Antibody Fv variants against Virulence-associated protein I

Target, Virulence-associated protein I: MSIPAGKNEMPAIHPGEILREEYLKPMGLSAHALAKALHVSPSRINEIVREQRGITADTALRLVRYFGGDAQSWLNMQTAYDLKMAEQDKQSINIIIPLSTDARNVEL

Starting Fv, numbered sequentially along each chain: VH: QVQLVQSGAEVKKPGSSVKVSCKASGGISRRLRIHWVRQAPGQGLEYLGYISPYFGMFNYNEKFKGRVTITADKSTSTAYMELSSLRSEDTAVYYCARGETDDGTISIDYWGQGTMVTVSS VL: DVVMTQSPLSLPVTLGQPASISCRSSQSLLQSDGINLLYWFQQRPGQSPRRLIYKASERYSGVPDRFSGSGSGTDFTLKISRVEAEDVGVYYCMQTRTLIFTFGQGTKLEIK

In silico complex, binder last:
Amino acid sequence: MSIPAGKNEMPAIHPGEILREEYLKPMGLSAHALAKALHVSPSRINEIVREQRGITADTALRLVRYFGGDAQSWLNMQTAYDLKMAEQDKQSINIIIPLSTDARNVEL
Amino acid sequence: QVQLVQSGAEVKKPGSSVKVSCKASGGISRRLRIHWVRQAPGQGLEYLGYISPYFGMFNYNEKFKGRVTITADKSTSTAYMELSSLRSEDTAVYYCARGETDDGTISIDYWGQGTMVTVSS
Amino acid sequence: DVVMTQSPLSLPVTLGQPASISCRSSQSLLQSDGINLLYWFQQRPGQSPRRLIYKASERYSGVPDRFSGSGSGTDFTLKISRVEAEDVGVYYCMQTRTLIFTFGQGTKLEIK
């Protein structure tokens, strides 16, 4: 395994941070005003910018319609965040026996 | 220090494409944006678009949408701007520039040396 | 789009005299937190642009104190208290209120 194989030591980055810091703040746009423009509930946008709710495909498409850009980029950020958070709690994953070492699959 | 080094001057025929590279010393941060700006001879500055290389987020000036593509390679800390269907009015110096988002603002702090692109038949 | 308009476009100045450059935006650049999203750049002959002023009035490190920025909302001014020979070049304002930045046309400062 060559270095750096595990890029996961970087901090987890929630898409809500990007929405807040790179879009809303620079434009002087409130979460409430964005929700109105996107035709979604204020709670959806508020929770996203507080990093308590993820970005779905529906939200990504609305963001791109409004701001431009690419919906896949938003979803890639969300996926990276989800993986980073899940990797911090590997206990439920580590009980899975890899197929290559699962004795139950050994043939006689 | 922080430097942006661009690829060399190019002479192109109308209808072709050009791809300018921009290597950033100092690495890629989550807050980094690479901006592309051009300047025709004797004229002012015109913004083309940007990329946030860490996240792959980008946007283009509507005037160039369909002809411009901005990309980045995080492993080499290099951004690229490609302009297709070149015309004589695309003759310009093309600059990359870098800035970071700070406290709800986005700045342009450092500029590359510029790449002259000449479009002539 | 946010249109940025500079005046004058050409500014001949005697060495040692003050210079003043105006920049107007078609929309307010003032954020709700009181910050103006306006920047000034200097481009000396044959060089890339370099940063001068951020947030309308703040000088970057290394910028001489003879440069000052002022204004708010839609009207902004760059002043040079005493013009030196090295100040020759073109000065640009830029707004960052929108995702796609826009520049003023530039003001060419010359020594007469």

All structures and binding outcomes here are computed predictions, not measurements.

1. Heavy-chain R33N replaces an arginine that salt-bridges target E22 and hydrogen-bonds to its backbone. The variant is predicted to fall far short of the baseline, here the starting Fv. It has no reliable modelled placement, probably because the short, neutral asparagine cannot reproduce arginine's hold on the glutamate.

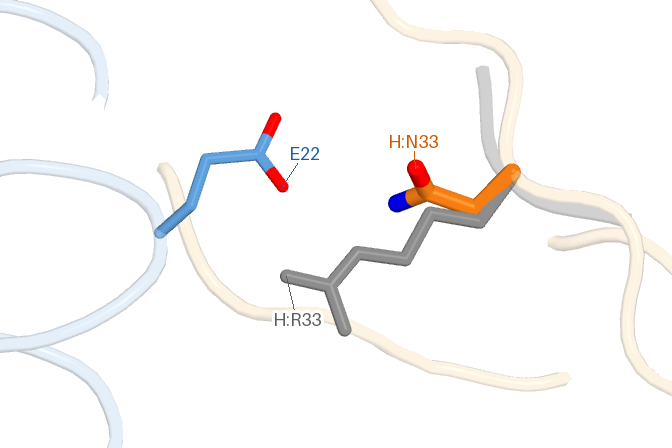
Heavy-chain R33N near target E22, overlaid on the baseline pose, with the old side chain gray, the new one orange and target residues blue. Throughout, dashed lines are the polar contacts of just the one model drawn; the description keeps to bonds found in a majority of the models.

2. Heavy-chain Y50G/light-chain R97N changes a tyrosine that grazes target Y23 and an arginine that lies against target M27 and hydrogen-bonds to its backbone. Predicted binding is greatly diminished. The complex is left uncertain. Both swaps remove bulk that may support the interface, but their effects cannot be separated.

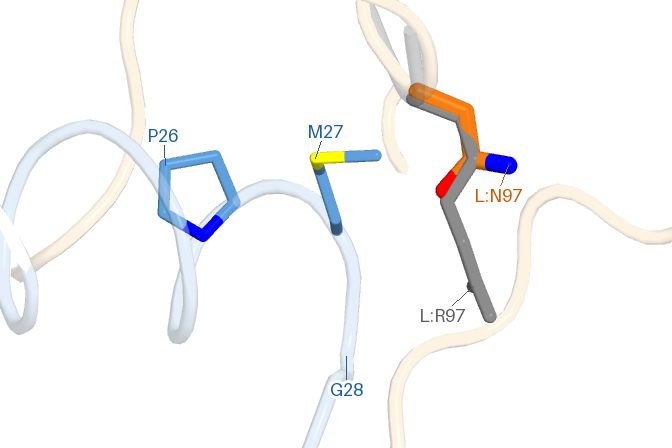
Light-chain R97N near target P26, M27 and G28, overlaid on the baseline pose.

3. Heavy-chain Y50E/Y54R puts charges in place of two tyrosines, the first brushing target Y23 and the second without a lasting contact. The computed consequence is much weaker binding. No dependable pose emerges. Both variants lacking heavy-chain Y50 fare badly, so its ring may matter more than its slight contact suggests, though neither isolates it.

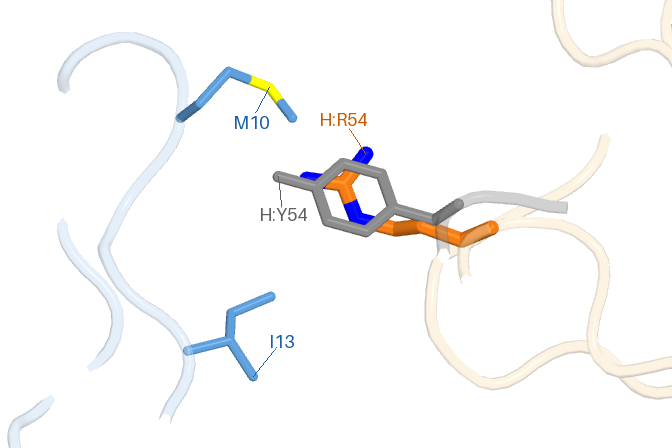
Heavy-chain Y54R near target M10 and I13.

4. Heavy-chain F58Q/T101R alters a phenylalanine resting on target D70 and a threonine that touches and hydrogen-bonds to target E22. The pair is expected to leave binding about as is, and the baseline stays. In a shifted pose, heavy-chain R101 salt-bridges target E21, bonds to its backbone and meets target P26. Heavy-chain Q58 has no steady partner, and heavy-chain G56 loses its bond to target S73, so gains and losses plausibly cancel.

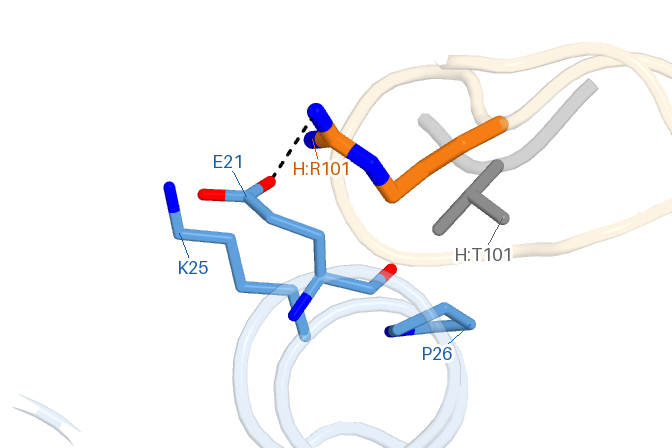
Heavy-chain T101R near target E21, K25 and P26, with the baseline overlaid on the new pose.

5. Heavy-chain R30W/F58T replaces side chains that lie against target I13 and D70, respectively. Against the baseline, it is predicted to make a poorer binder. Its placement is too uncertain for contacts to explain why.

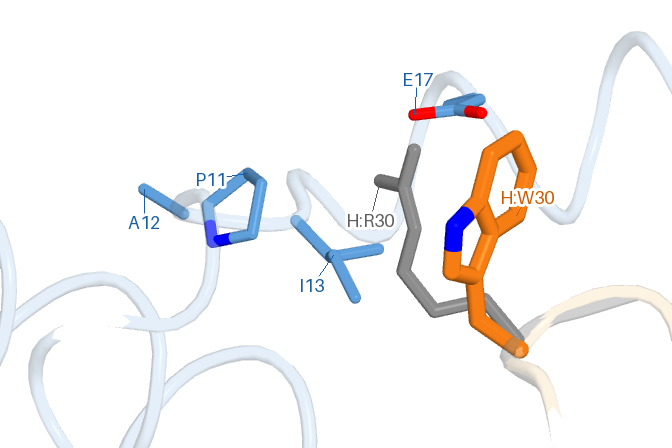
Heavy-chain R30W near target P11, A12, I13 and E17, overlaid on the baseline pose.

6. Heavy-chain R31T removes an arginine that only skims target E22. The predicted effect is weaker binding. The variant settles into no clear pose. A positive charge near this acidic stretch of target helix may help even without close contact.

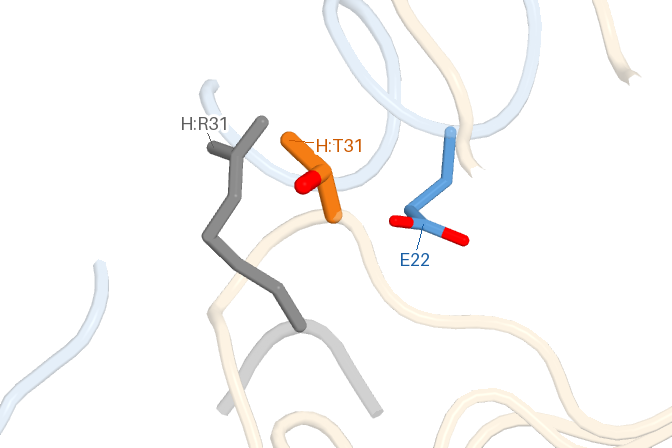
Heavy-chain R31T near target E22.

7. Heavy-chain R30W/light-chain R97Y substitutes aromatics for two arginines, the first touching target I13 and the second touching target M27 and bonding to its backbone. The variant is predicted to underperform the baseline. Its contacts cannot be assigned reliably. The tryptophan shared with variant 5 may be unfavorable, but it is never tested alone.

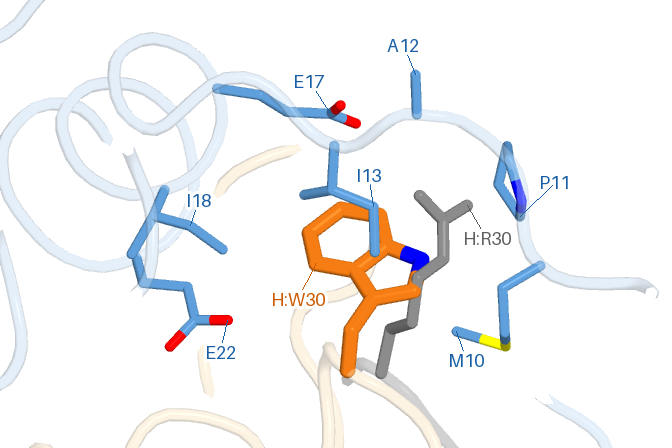
Heavy-chain R30W among target residues including I13, E17, I18 and E22.

8. Light-chain L99P changes a CDR-L3 leucine that sits against target Y23 and F67. Modelled binding is enhanced, and this becomes the baseline. The proline meets target M27 and F67 in a shifted pose, where heavy-chain N59 gains a hydrogen bond to the backbone of target G69 and light-chain L37 loses its contact with target P26. The compact, rigid ring may seat the loop better on this hydrophobic patch.

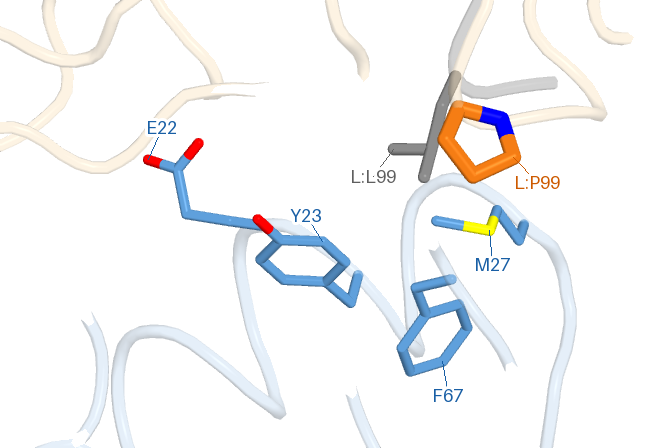
Light-chain L99P near target E22, Y23, M27 and F67.

9. Heavy-chain F55Y/G104N alters a phenylalanine now resting on target I13 and a glycine that grazes target K25 and P26. The predicted consequence is strengthened binding, and both swaps carry forward. Heavy-chain Y55 contacts target I13, E17, I18 and E22 and hydrogen-bonds to E17, while heavy-chain N104 forms a backbone-to-backbone bond with target K25. Light-chain Q31 loses its own bond to that lysine's backbone. Tyrosine may suit a patch mixing hydrophobic and acidic residues, but either swap could be responsible.

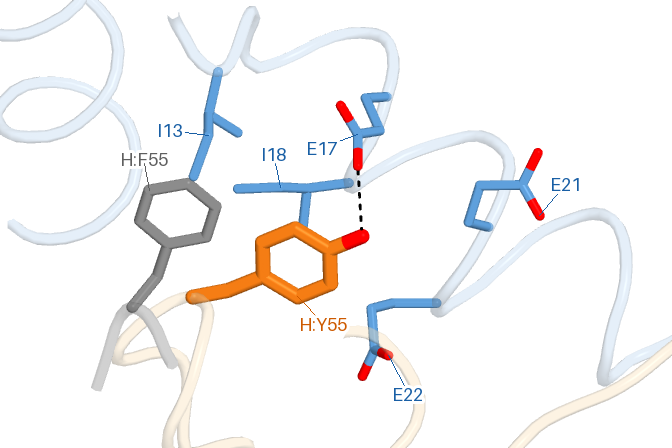
Heavy-chain F55Y near target I13, E17, I18, E21 and E22, with the baseline overlaid on the new pose.

10. Heavy-chain M57F/N59S replaces a methionine nestled against target I18, S73 and W74 and an asparagine bonded to the backbone of target F67 and G69. It is expected to weaken binding sharply. No trustworthy pose results. A rigid ring may fit poorly where methionine bends, or serine may be too short to reach the loop.

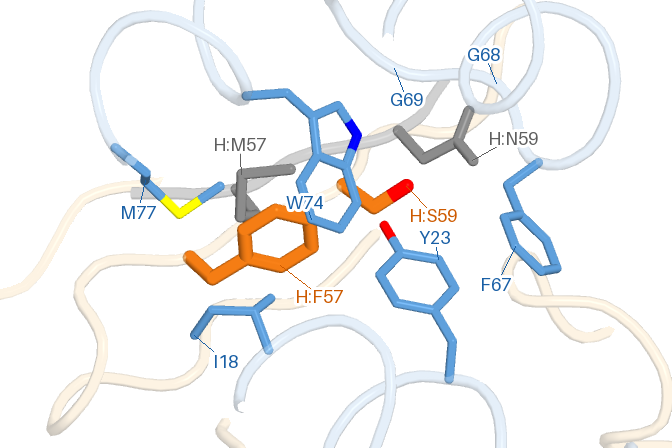
Heavy-chain M57F/N59S near target I18, Y23, F67, G68, G69, W74 and M77.

11. Heavy-chain I28Y/light-chain Q31R changes an isoleucine with no stable target contact and a glutamine that touches target M27 and bonds to its backbone. Against the baseline, the pair is predicted to make a better binder, and both swaps are kept. Light-chain R31 hydrogen-bonds to the backbone of target K25 and P26 and lies along M27 and G28, while heavy-chain Y28 finds no steady partner. Arginine suits the exposed carbonyls at a helix end, a plausible explanation, although the swaps are not tested apart.

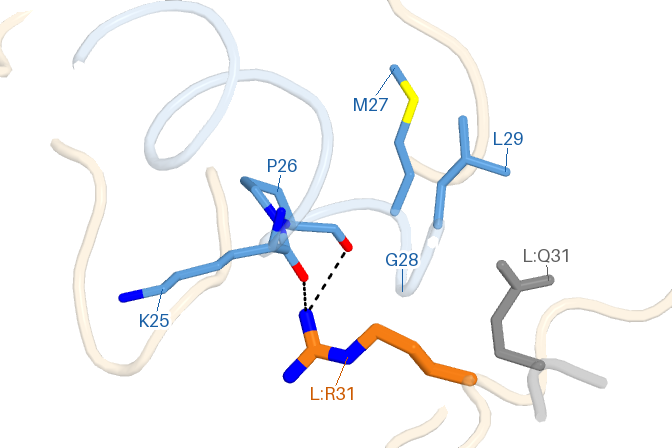
Light-chain Q31R near target K25, P26, M27, G28 and L29.

12. Heavy-chain Y55W/F58N replaces the tyrosine that bonds to target E17 and covers I13, I18, E22 and M77, along with the phenylalanine on target D70. The expected effect is far weaker binding. Heavy-chain W55 keeps the hydrophobic contacts but loses both glutamates, and heavy-chain N58 only brushes target G69 and D70. Reduced contact at either site could account for the drop.

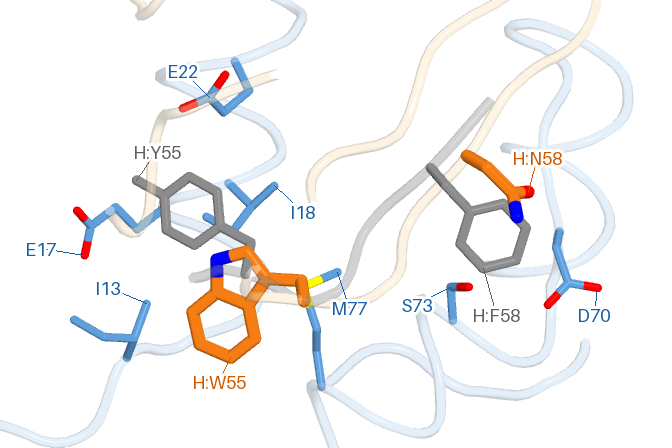
Heavy-chain Y55W/F58N near target I13, E17, I18, E22, D70, S73 and M77.

13. Heavy-chain S52M lengthens a CDR-H2 side chain that scarcely reaches target E22. The variant is predicted to outperform the baseline and takes its place. Heavy-chain M52 lies against target E22, and heavy-chain M57 trades target I18 for M77. The methionine probably fills space that serine leaves open. Heavy-chain Y55 loses its bond to target E17, so that bond appears dispensable.

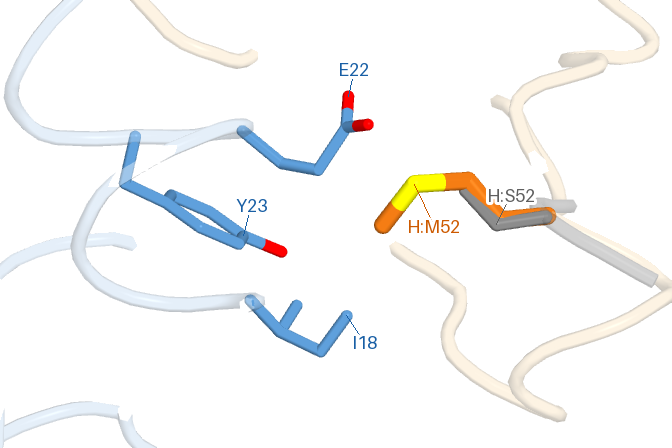
Heavy-chain S52M near target I18, E22 and Y23.

14. Heavy-chain M52K puts a positive charge where methionine rests on target E22. Computed binding is greatly diminished. The lysine salt-bridges that glutamate, but heavy-chain R31 loses its own bridge to it and its bond to the backbone of target E21. Heavy-chain R33 also loses its bond to the backbone of target E22. Another cation here seems to compete with the arginines, costing more than it adds.

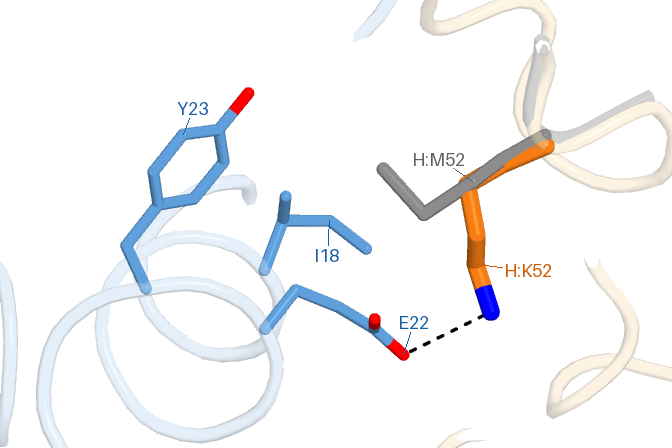
Heavy-chain M52K near target I18, E22 and Y23.

15. Heavy-chain M57L exchanges the methionine lying against target S73, W74 and M77. The modelled consequence is preserved binding, and the baseline keeps methionine. Leucine touches the same residues, and heavy-chain M52 picks up target Y23. Either aliphatic side chain appears to fit.

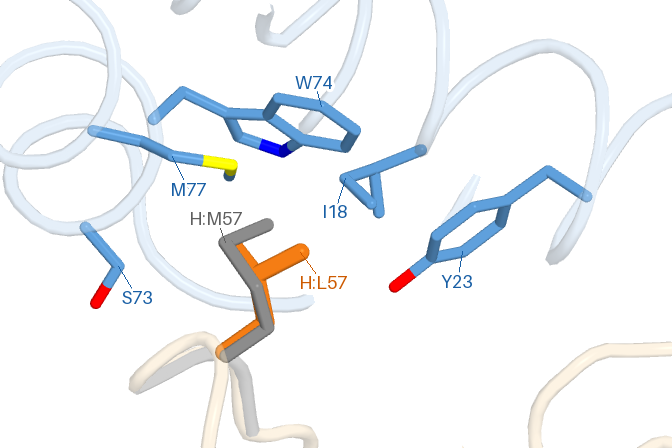
Heavy-chain M57L near target I18, Y23, S73, W74 and M77.

16. Heavy-chain Y54Q/light-chain L37W changes a tyrosine that now leans on target I13 and a leucine that skims target P26 and M27. It is expected to weaken binding. Heavy-chain Q54 hardly reaches target I13. Light-chain W37 bonds to the backbone of target P26 and contacts M27, but light-chain R31 loses target M27, heavy-chain N104 loses target K25, and heavy-chain D103 comes close to target E21. Crowding and charge repulsion may outweigh the new contacts.

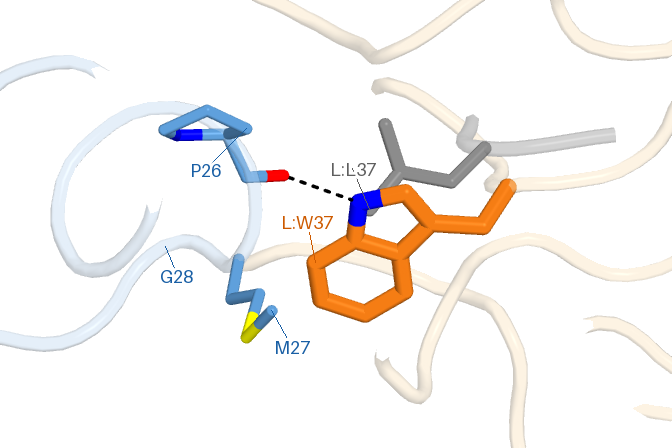
Light-chain L37W near target P26, M27 and G28.

17. Heavy-chain Y54H puts a smaller ring in place of the tyrosine on target I13. Binding is predicted to get neither stronger nor weaker, and the baseline stays. Histidine only grazes that isoleucine, suggesting that close contact here contributes little.

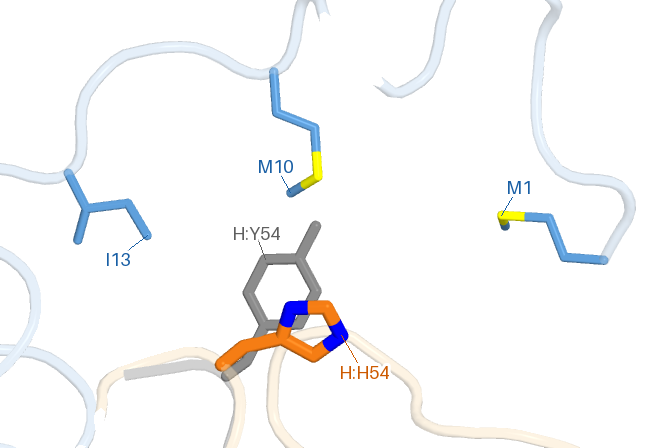
Heavy-chain Y54H near target M1, M10 and I13.

The best design overall is variant 13, which carries heavy-chain I28Y/S52M/F55Y/G104N and light-chain Q31R/L99P. It is predicted to bind far better than the starting Fv, with a confidently modelled interface.

Its sequence: VH: QVQLVQSGAEVKKPGSSVKVSCKASGGYSRRLRIHWVRQAPGQGLEYLGYIMPYYGMFNYNEKFKGRVTITADKSTSTAYMELSSLRSEDTAVYYCARGETDDNTISIDYWGQGTMVTVSS VL: DVVMTQSPLSLPVTLGQPASISCRSSQSLLRSDGINLLYWFQQRPGQSPRRLIYKASERYSGVPDRFSGSGSGTDFTLKISRVEAEDVGVYYCMQTRTPIFTFGQGTKLEIK

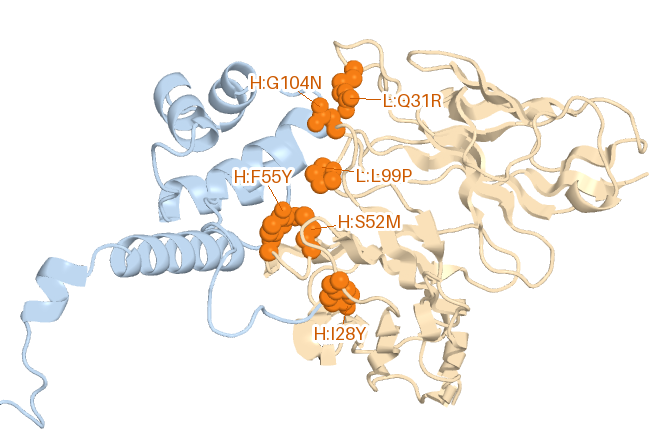
The final complex, with the target pale blue, the binder pale orange and the side chains that differ from the start as orange spheres.

The predictions favor a binder built around target E22, with arginines at heavy-chain 31 and 33 supplying the charge and a neutral methionine at heavy-chain 52 lying alongside. On the neighboring hydrophobic surface, they favor tyrosine at heavy-chain 55 over target I13, I18 and M77, and methionine or leucine at heavy-chain 57 against target W74 and M77. Proline at light-chain 99 suits target M27 and F67. Exposed target backbone is met by hydrogen-bond donors: light-chain R31 at target K25 and P26, and heavy-chain N59 at target F67 and G69. The support for heavy-chain Y55, N59 and N104 and for light-chain R31 comes only from paired swaps, as does the case for keeping heavy-chain R30 and Y50 and light-chain R97.

The predictions disfavor short, neutral replacements for heavy-chain R31 or R33, and a competing positive charge at heavy-chain 52. Less certainly, they also argue against tryptophan at heavy-chain 30, heavy-chain 55 or light-chain 37.